# Swap by swap: a minibinder for a bacterial acyl-CoA thioesterase

The target is a bacterial acyl-CoA thioesterase.

Target sequence: MSEKQAQRKVDDSRTVTEILAFPADANTAGNVYGGRILFWVDMVASLVARKHCGSAVATIRTEFDFREPVRVGDHLRLEAFITATFRRSFEVQVDVCIGRNYGRPERLAGRGYLVFSCLDEAGKAREVEPISVSTEEESERRRAAEERRELRKQWRKLEP

Starting minibinder: MEYTKEEQDERVKKVQKAFKEYMKKNPGIKLKLKKNKDGEIRFESEIPEELFPKYEKYFPEIMEILKYLG

The predicted pose of the binder on its target:
């Protein structure tokens, strides 16, 4: 019996990963490398994507804003979830938060939107199982994801 | 906070130069790093469909370039 008829919900896609930043992740000044942060972002987003696809995935587009530096010793919480599905792709949002320490509030160190494809056994993109939204916030996130997709099409046309 | 504006600008320029070289060797892959007015840095990438099966080759190479951004 196929399970692809079961309704999939945005909240079921949510994945949280916690990471402690070590000196090996950073330069000698104690700043964690941007490439290391993006490696973690892609890893967490890929876990969401693989769970949704049930197969291999490819990250076809990444957009990420580095907002605050991450330092050696920072406790990071990465939270990822699907914002929207399209016919042959879907978007995952990842928030990189520097964790709460002794009364200090969590801070957003970066945010990304990653677009994935589900791959068949031949390595080709296939159709993506739809996801349903349950809340106004989820609906707004989906609308924003649809707008990002449209902007990506326009930016592609305008690039030199 | 840990870099001067000049130090951050130089690191961004180093990555931008490396991205240009990478894209010459890998036609179709799009890479962009830019600094906005608030000093935040934005990374963007796009991989064409014919390269999806080889993502595991390209991803580590791109992340290695981004080590200059730290």
């Amino acid at each position: 019996m196929s399970e692809k008829q079961a309704q999939r919900k945005v909240d079921d896609s949510r994945t949280v990963t916690e990471i402690l930043a070590f000196p090996a992740d950073a330069n000698t000044a104690g700043n964690v490398y941007g490439g290391r942060i993006l490696f973690w972002v892609d890893m967490v987003a890929s876990l969401v994507a693989r769970k949704h696809c049930g197969s291999a995935v490819a990250t076809i587009r990444t957009e990420f804003d580095f907002r605050e530096p991450v330092r050696v010793g920072d406790h990071l919480r990465l939270e990822a979830f699907i914002t929207a599905t399209f016919r042959r792709s879907f978007e995952v949002q990842v928030d990189v938060c520097i964790g709460r320490n002794y009364g200090r509030p969590e801070r957003l160190a970066g945010r990304g939107y990653l677009v994935f494809s589900c791959l068949d056994e031949a390595g080709k993109a296939r159709e993506v199982e739809p996801i349903s939204v349950s809340t106004e916030e989820e609906s707004e996130r989906r609308r924003a994801a649809e707008e990002r997709r449209e902007l990506r099409k326009q930016w592609r046309k305008l690039e030199p | 906070m840990e870099y001067t504006k000049e130090e951050q600008d130089e690191r961004v320029k180093k990555v931008q130069k490396a991205f240009k070289e990478y894209m010459k060797k890998n036609p179709g892959i799009k890479l962009k790093l830019k600094k906005n007015k608030d000093g935040e840095i934005r990374f963007e990438s796009e991989i064409p469909e014919e390269l999806f099966p080889k993502y595991e080759k390209y991803f580590p190479e791109i992340m290695e370039i981004l080590k200059y951004l730290g």

Every structure here is computed, and every change in binding reflects a model's prediction about the interface rather than a measurement.

## Round 1: I41V

With I41V, the binder is predicted to grip the target about as well as the starting design, which remains the incumbent. Binder position 41 lies in the second strand, where it forms a backbone hydrogen bond with the target's Phe66 and rests against that residue. Valine is one carbon smaller than isoleucine, suits a strand just as well, and keeps both interactions.

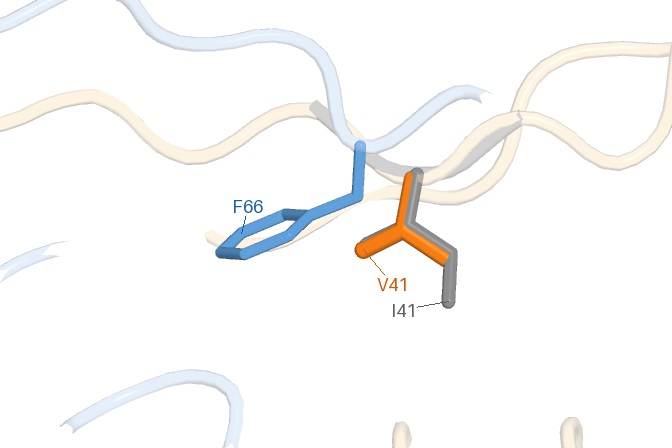
The I41V swap beside target Phe66, with the old side chain in gray, the new one in orange and target residues in blue. The close-ups each come from a single predicted structure, whose polar contacts are dashed; the text goes by what most predictions agree on, which may be fewer bonds.

## Round 2: E2A + E44V + M63A

E2A + E44V + M63A leaves predicted binding essentially unchanged, so the incumbent stays. On the binder's second strand, Val44 gives up glutamate's salt bridge to target Arg61 and leans on target Glu63 instead. In the second helix, Ala63 still meets target Gly35 but cannot reach Leu38 as methionine did. Ala2 only grazes the target. Either these losses matter little or the swaps offset one another.

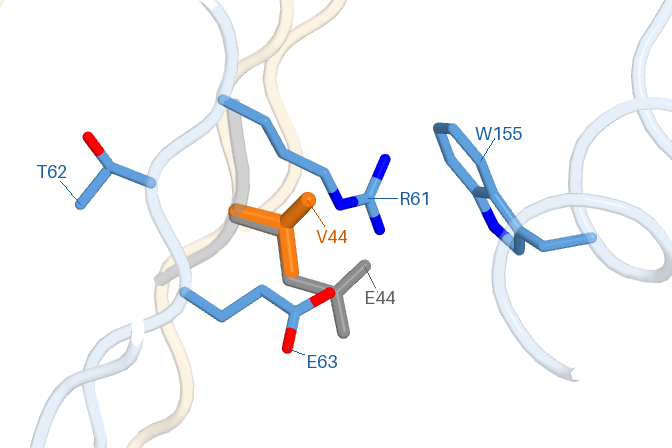
E44V, with target Arg61, Thr62, Glu63 and Trp155.

## Round 3: S45K

S45K makes for a far worse binder in the prediction and is dropped. The binder's Ser45 sits in the second strand, pairing backbone to backbone with target Thr62 and adding a side-chain hydrogen bond to that residue's backbone. With lysine, the model cannot settle on a binding position. One possible reason is the cost of squeezing a positive charge into the interface near target Arg61.

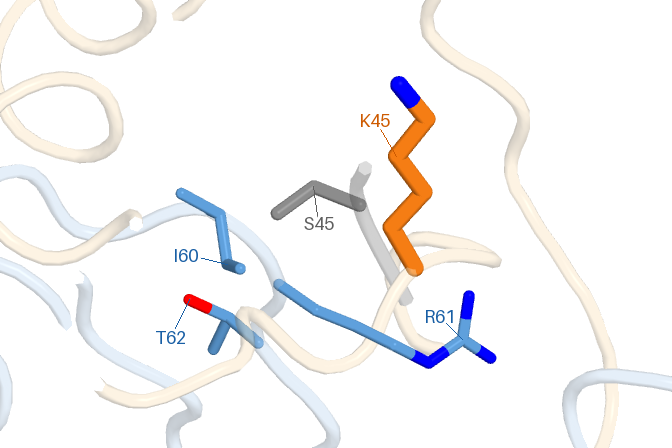
S45K laid onto the earlier design's pose, with target Ile60, Arg61 and Thr62.

## Round 4: E46D + F52M + Y55F

E46D + F52M + Y55F: a far weaker predicted binder, also set aside. In the incumbent, Glu46 forms salt bridges with target Arg61 and Arg156, the loop residue Phe52 covers a patch including target Ala58 and Ile60, and Tyr55 hydrogen-bonds to target Asp42 and Thr59. The swaps shorten the acid, remove a ring and delete a hydroxyl. No reliable complex emerges, and their effects cannot be separated.

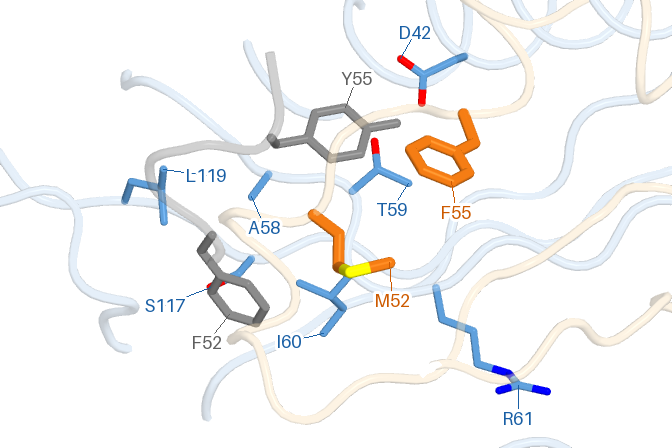
F52M and Y55F laid onto the earlier design's pose, with target residues including Asp42, Ala58, Thr59 and Ile60.

## Round 5: R11L + F43W + G70L

The R11L + F43W + G70L variant is predicted to bind much more weakly than the incumbent and is discarded. Binder Trp43 keeps phenylalanine's contacts with target Leu38, Thr62 and Phe64, while positions 11 and 70 make glancing contact at most. However, the binder's second helix loses packing against target Gly35 and Tyr33. Extra bulk at 43 or 70 may nudge it away.

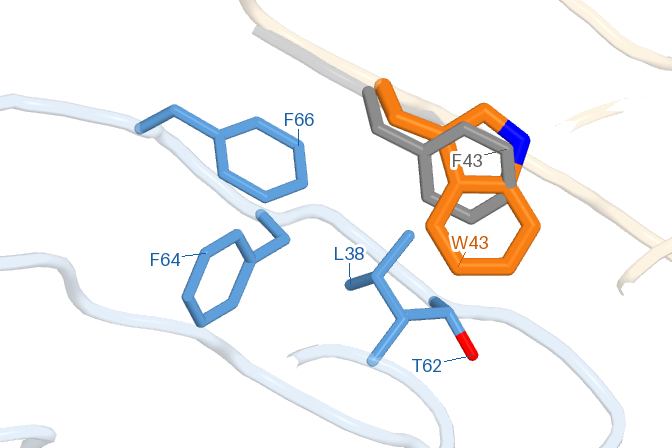
F43W, with target Leu38, Thr62, Phe64 and Phe66.

## Round 6: M1H

With M1H, the modelled grip is about the same, and the incumbent holds. The binder's first residue goes from brushing target Pro69 to resting on target Ala29, with a backbone hydrogen bond to target Asn31. Chain ends are often mobile, which may be why the added contacts count for so little.

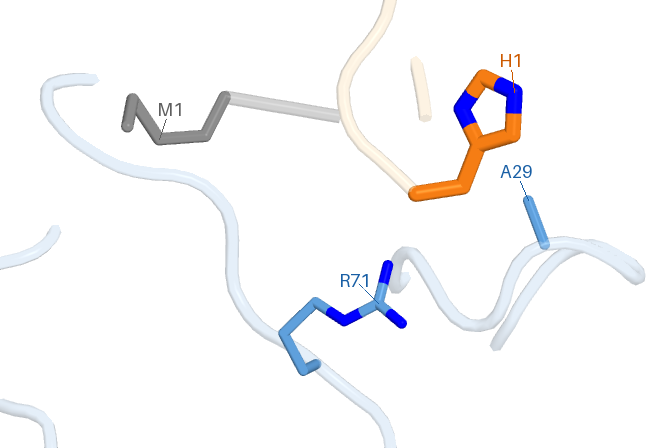
M1H with target Ala29 and Arg71, the old binder laid onto the new pose.

## Round 7: E44D + F59S + L66Y

E44D + F59S + L66Y makes for a much poorer predicted binder and is not kept. In the binder's second helix, Ser59 loses the contacts that phenylalanine made with target Phe39 and Asp42, while Tyr66 stays on target Gly35 and adds Leu38. Binder Asp44 retains the salt bridge to target Arg61 but sits near the like-charged target Glu63. Lost packing and charge repulsion are both plausible causes.

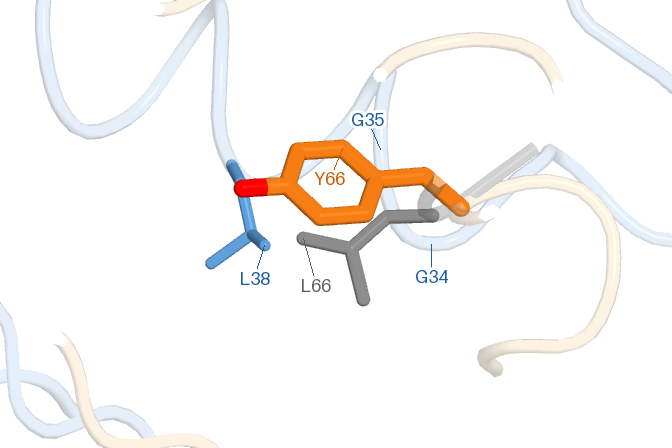
L66Y, with target Gly34, Gly35 and Leu38.

## Round 8: E2R + E40Y + F59L

E2R + E40Y + F59L: no real change in predicted binding, and no new incumbent. Binder Arg2 reaches target Pro69, and Tyr40 lies against target Arg67 as glutamate did. Binder Leu59 keeps contact with target Asp42 but loses Phe39. The binder's Tyr55 also loses its hydrogen bonds to target Asp42 and Thr59, suggesting that they are not indispensable.

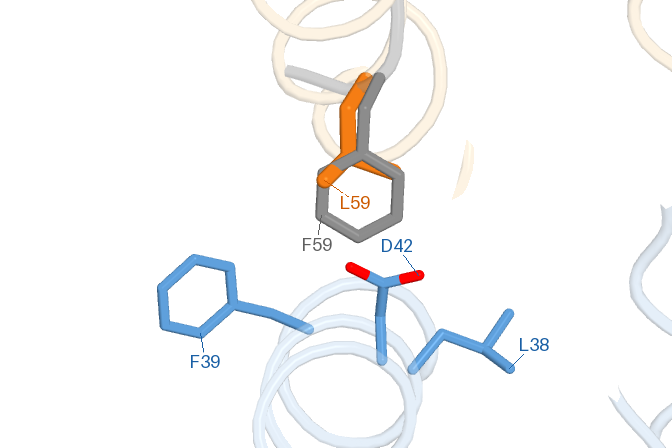
F59L, with target Leu38, Phe39 and Asp42.

## Round 9: S45M

The S45M variant is predicted to bind more strongly and becomes the incumbent. Binder Met45 preserves the backbone pairing with target Thr62 and replaces serine's side-chain hydrogen bond with packing against that threonine. The gain comes even though binder Phe52 slips off target Ser117, Leu119 and Ala125.

Methionine and lysine are both long and flexible, so their opposite outcomes suggest that this spot has room for a long side chain but tolerates a positive charge poorly.

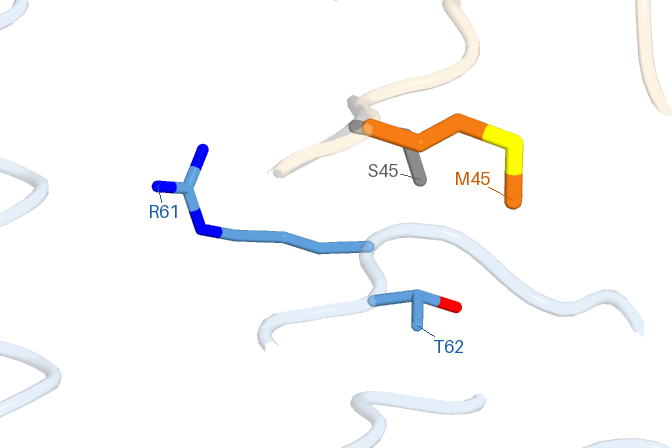
S45M, with target Arg61 and Thr62.

## Round 10: Y55S

With Y55S, the binder is expected to grip worse, so the S45M design stays. Tyr55, in the binder's second helix, lies against target Asp42 and Thr59 and hydrogen-bonds to Asp42. Serine also has a hydroxyl, but it only skims target Val57, Ala58 and Thr59. The ring's bulk and reach seem to matter, and renewed contacts from binder Phe52 do not compensate.

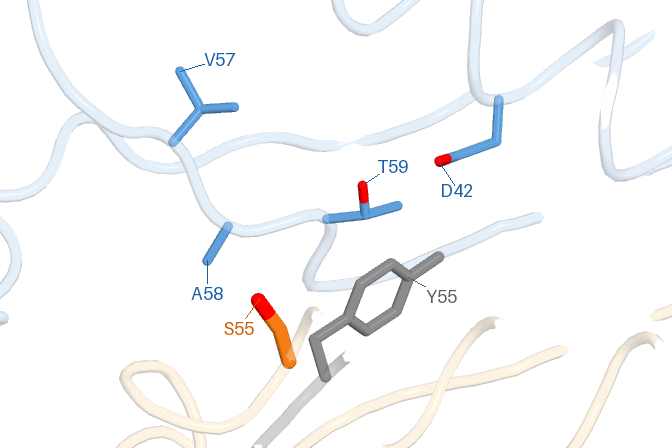
Y55S, with target Asp42, Val57, Ala58 and Thr59.

## Round 11: Y3F + E44R + F59Y

Y3F + E44R + F59Y makes for a far worse binder by the model's reckoning and is left behind. Binder Phe3 trades a hydrogen bond to target Asn27 for packing. Binder Tyr59 gains a hydrogen bond to the backbone of target Leu38 but leaves Phe39.

Binder Arg44 abandons the salt bridge with target Arg61 and rests on target Trp155, and the binder's Arg42 loses its bridge to target Glu63. Reversing the charge at 44 may unsettle this network, though no variant tests that swap alone.

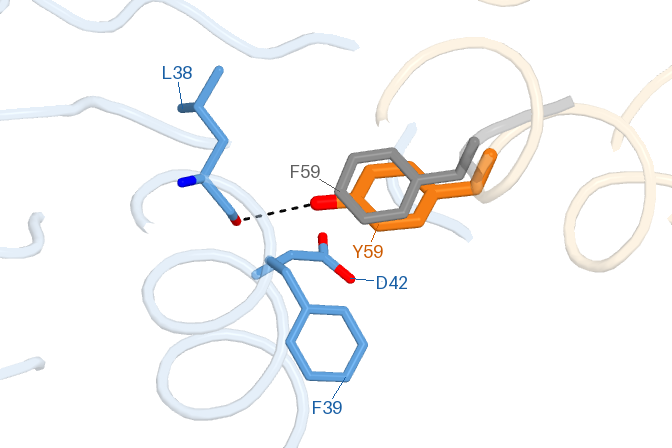
F59Y, with target Leu38, Phe39 and Asp42.

## Round 12: M1H

M1H, now on the S45M background: no appreciable change in predicted binding, so the incumbent stands. Where methionine just brushed target Arg71, histidine settles against target Ala29 and makes backbone hydrogen bonds to Asn31 and Arg71. Once again, extra contacts at the binder's tip do not add up to a better interface.

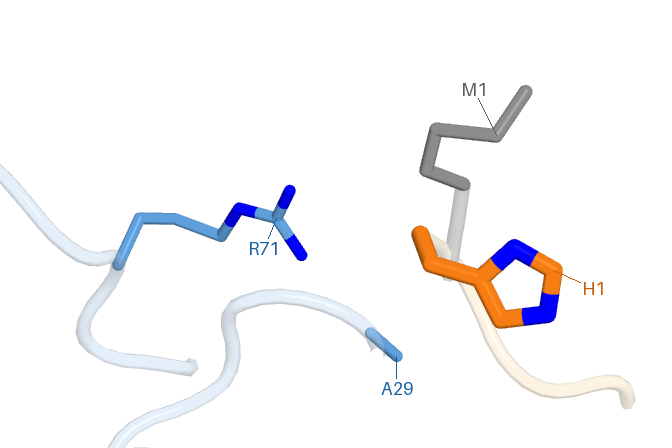
M1H, with target Ala29 and Arg71.

## Round 13: R42K + I47T + Y55P

The R42K + I47T + Y55P variant is predicted to bind more weakly and is not carried forward. Binder Arg42 spans target Glu63 and Asp65 with its broad charged group, whereas lysine bridges only to Asp65. Binder Thr47 keeps the backbone bond to target Ile60. Binder Pro55 loses tyrosine's hold on target Asp42 and Thr59, which echoes round 10, although the lost salt bridge could also contribute.

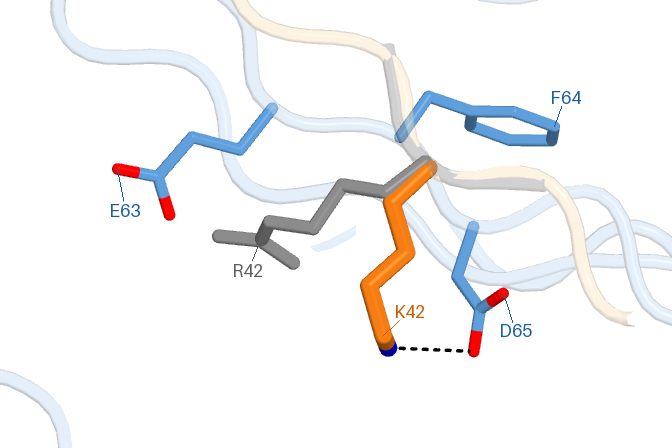
R42K, with target Glu63, Phe64 and Asp65.

## Round 14: M1H + F52R + M63Q

With M1H + F52R + M63Q, the binder is predicted to grip better, and all three swaps enter the new incumbent. Binder His1 again meets target Ala29 and Asn31. Binder Arg52 lies against target Ala58 and Ile60 as phenylalanine did, presumably using the nonpolar stem of its side chain.

Binder Gln63 keeps methionine's contacts with target Gly35 and Phe39 and adds a hydrogen bond to the Gly35 backbone. It lets go of target Leu38, which binder Phe59 picks up. Since M1H alone changed little, the other swaps are likelier sources of the gain, but neither is tested by itself.

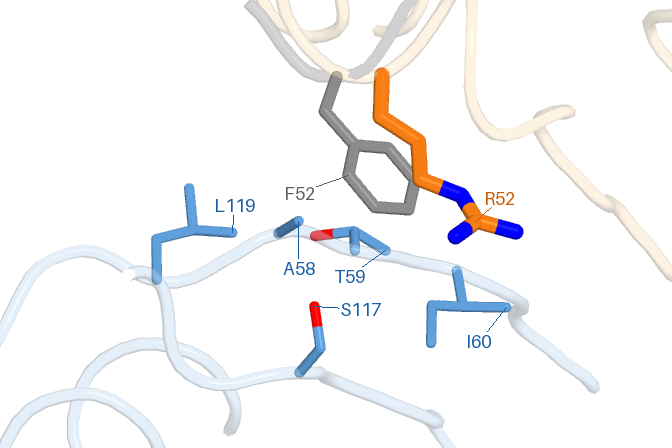
F52R, with target Ala58, Thr59, Ile60, Ser117 and Leu119.

## Round 15: K13E

K13E leaves the binder's predicted strength where it was and is not adopted. Position 13 is in the binder's first helix, where neither lysine nor glutamate makes lasting contact with the target. The charge reversal probably has nothing across the interface to act on.

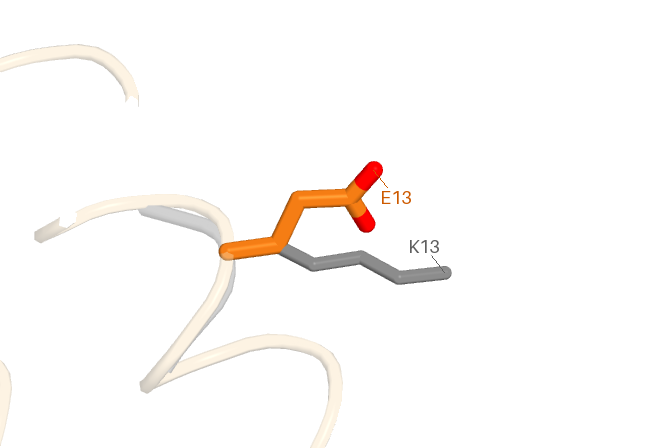
K13E, with no target residue near enough to draw.

## Round 16: L51K

L51K: no meaningful shift in modelled binding, and the incumbent remains. Binder position 51 is in the loop right beside Arg52, yet neither leucine nor lysine engages the target. Being next to an interface residue in the sequence does not put a side chain in the interface.

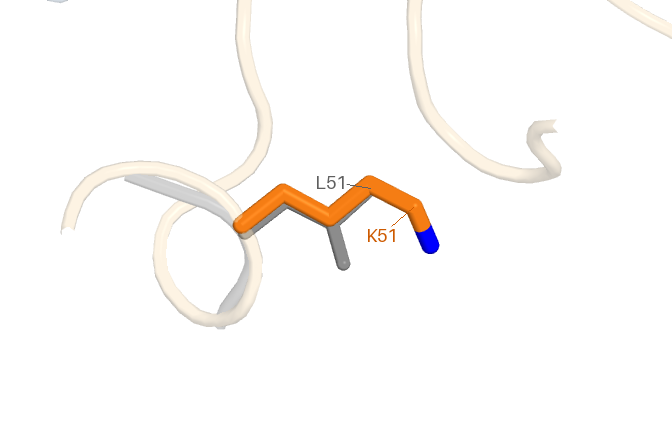
L51K, with no target residue in close range.

## Round 17: Q8M

The Q8M variant is expected to bind about as strongly as the incumbent, which stays. Neither side chain at this position in the binder's first helix holds on to the target. Elsewhere, binder Gln63 loses its hydrogen bond to target Gly35, a reason not to credit that bond alone for round 14.

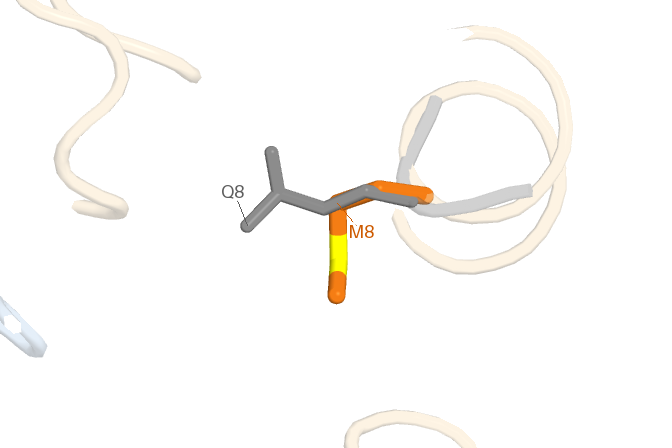
Q8M, too far from the target for any of its residues to be drawn.

## Round 18: K37E

With K37E, the predicted grip is about the same, so the swap is passed over. The binder's residue 37 lies in a loop and has no persistent target contact with either charge, which likely explains the indifference.

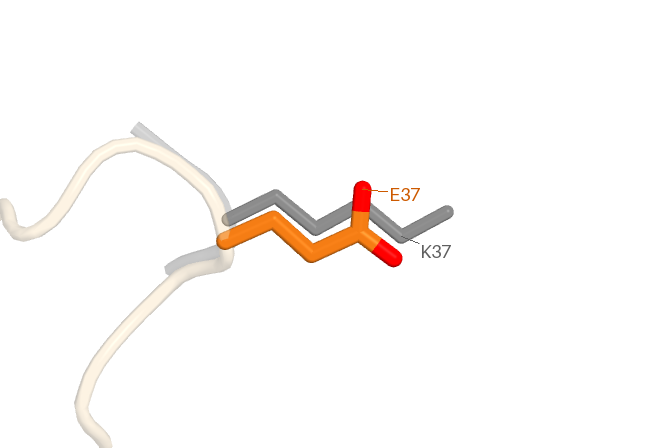
K37E, with no target residue close enough to show.

## Round 19: Y55E

Y55E makes for a worse predicted binder, and the incumbent stays. Binder Glu55 loses tyrosine's contacts with target Asp42 and Thr59, and farther along the helix binder Phe59 comes off target Phe39. Glutamate's negative charge is a poor match for Asp42, but uncharged serine also fell short, so the missing tyrosine side chain is the simpler shared explanation.

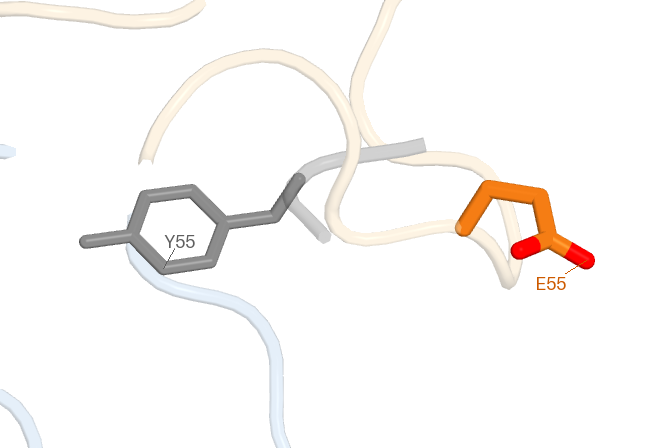
Y55E with the old binder laid onto the new pose and no target residue near enough to draw.

## The final design

The best design is the one from round 14, carrying M1H + F52R + M63Q on top of S45M. It is predicted to bind better than the starting design, and the model is confident in its interface.

Final sequence: HEYTKEEQDERVKKVQKAFKEYMKKNPGIKLKLKKNKDGEIRFEMEIPEELRPKYEKYFPEIQEILKYLG

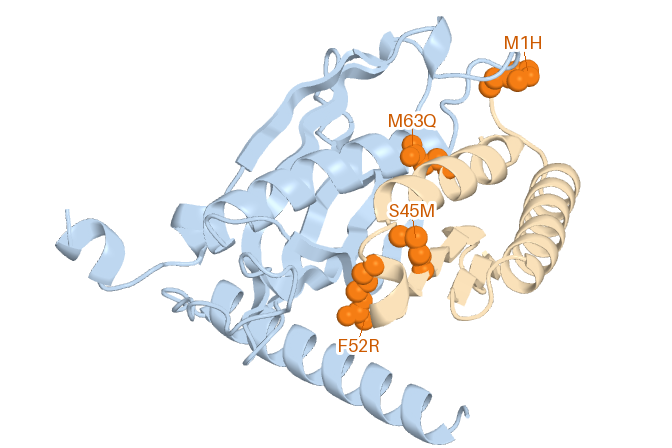
The final complex, with the target in pale blue, the binder in pale orange and the side chains that differ from the start as orange spheres.

## What this target wants from a binder

The predictions favor a strand that pairs with the target's own, with binder positions 41, 43, 45 and 47 making backbone hydrogen bonds to target Phe66, Phe64, Thr62 and Ile60. Along it, they favor isoleucine or valine at 41, phenylalanine at 43 and methionine at 45, the only swap to help on its own. The intervening positions match the target's charges: binder Arg42 faces target Glu63 and Asp65, while binder Glu44 and Glu46 face target Arg61, with Glu46 also reaching target Arg156.

The binder's second helix supplies the other main surface. Here the predictions favor tyrosine at 55 against target Asp42 and Thr59, and a sizeable nonpolar residue at 59, near target Leu38 and Phe39. Binder Gln63 by target Gly35 and binder Arg52 over target Ala58 and Ile60 are favored as part of a combination.

The clearest things to avoid are lysine at binder position 45 and serine or glutamate at 55. Tryptophan at 43, aspartate or arginine at 44, and serine at 59 warrant caution, though they appear only alongside other swaps. Lone changes at binder positions 1, 8, 13, 37 and 51 make little difference to predicted binding.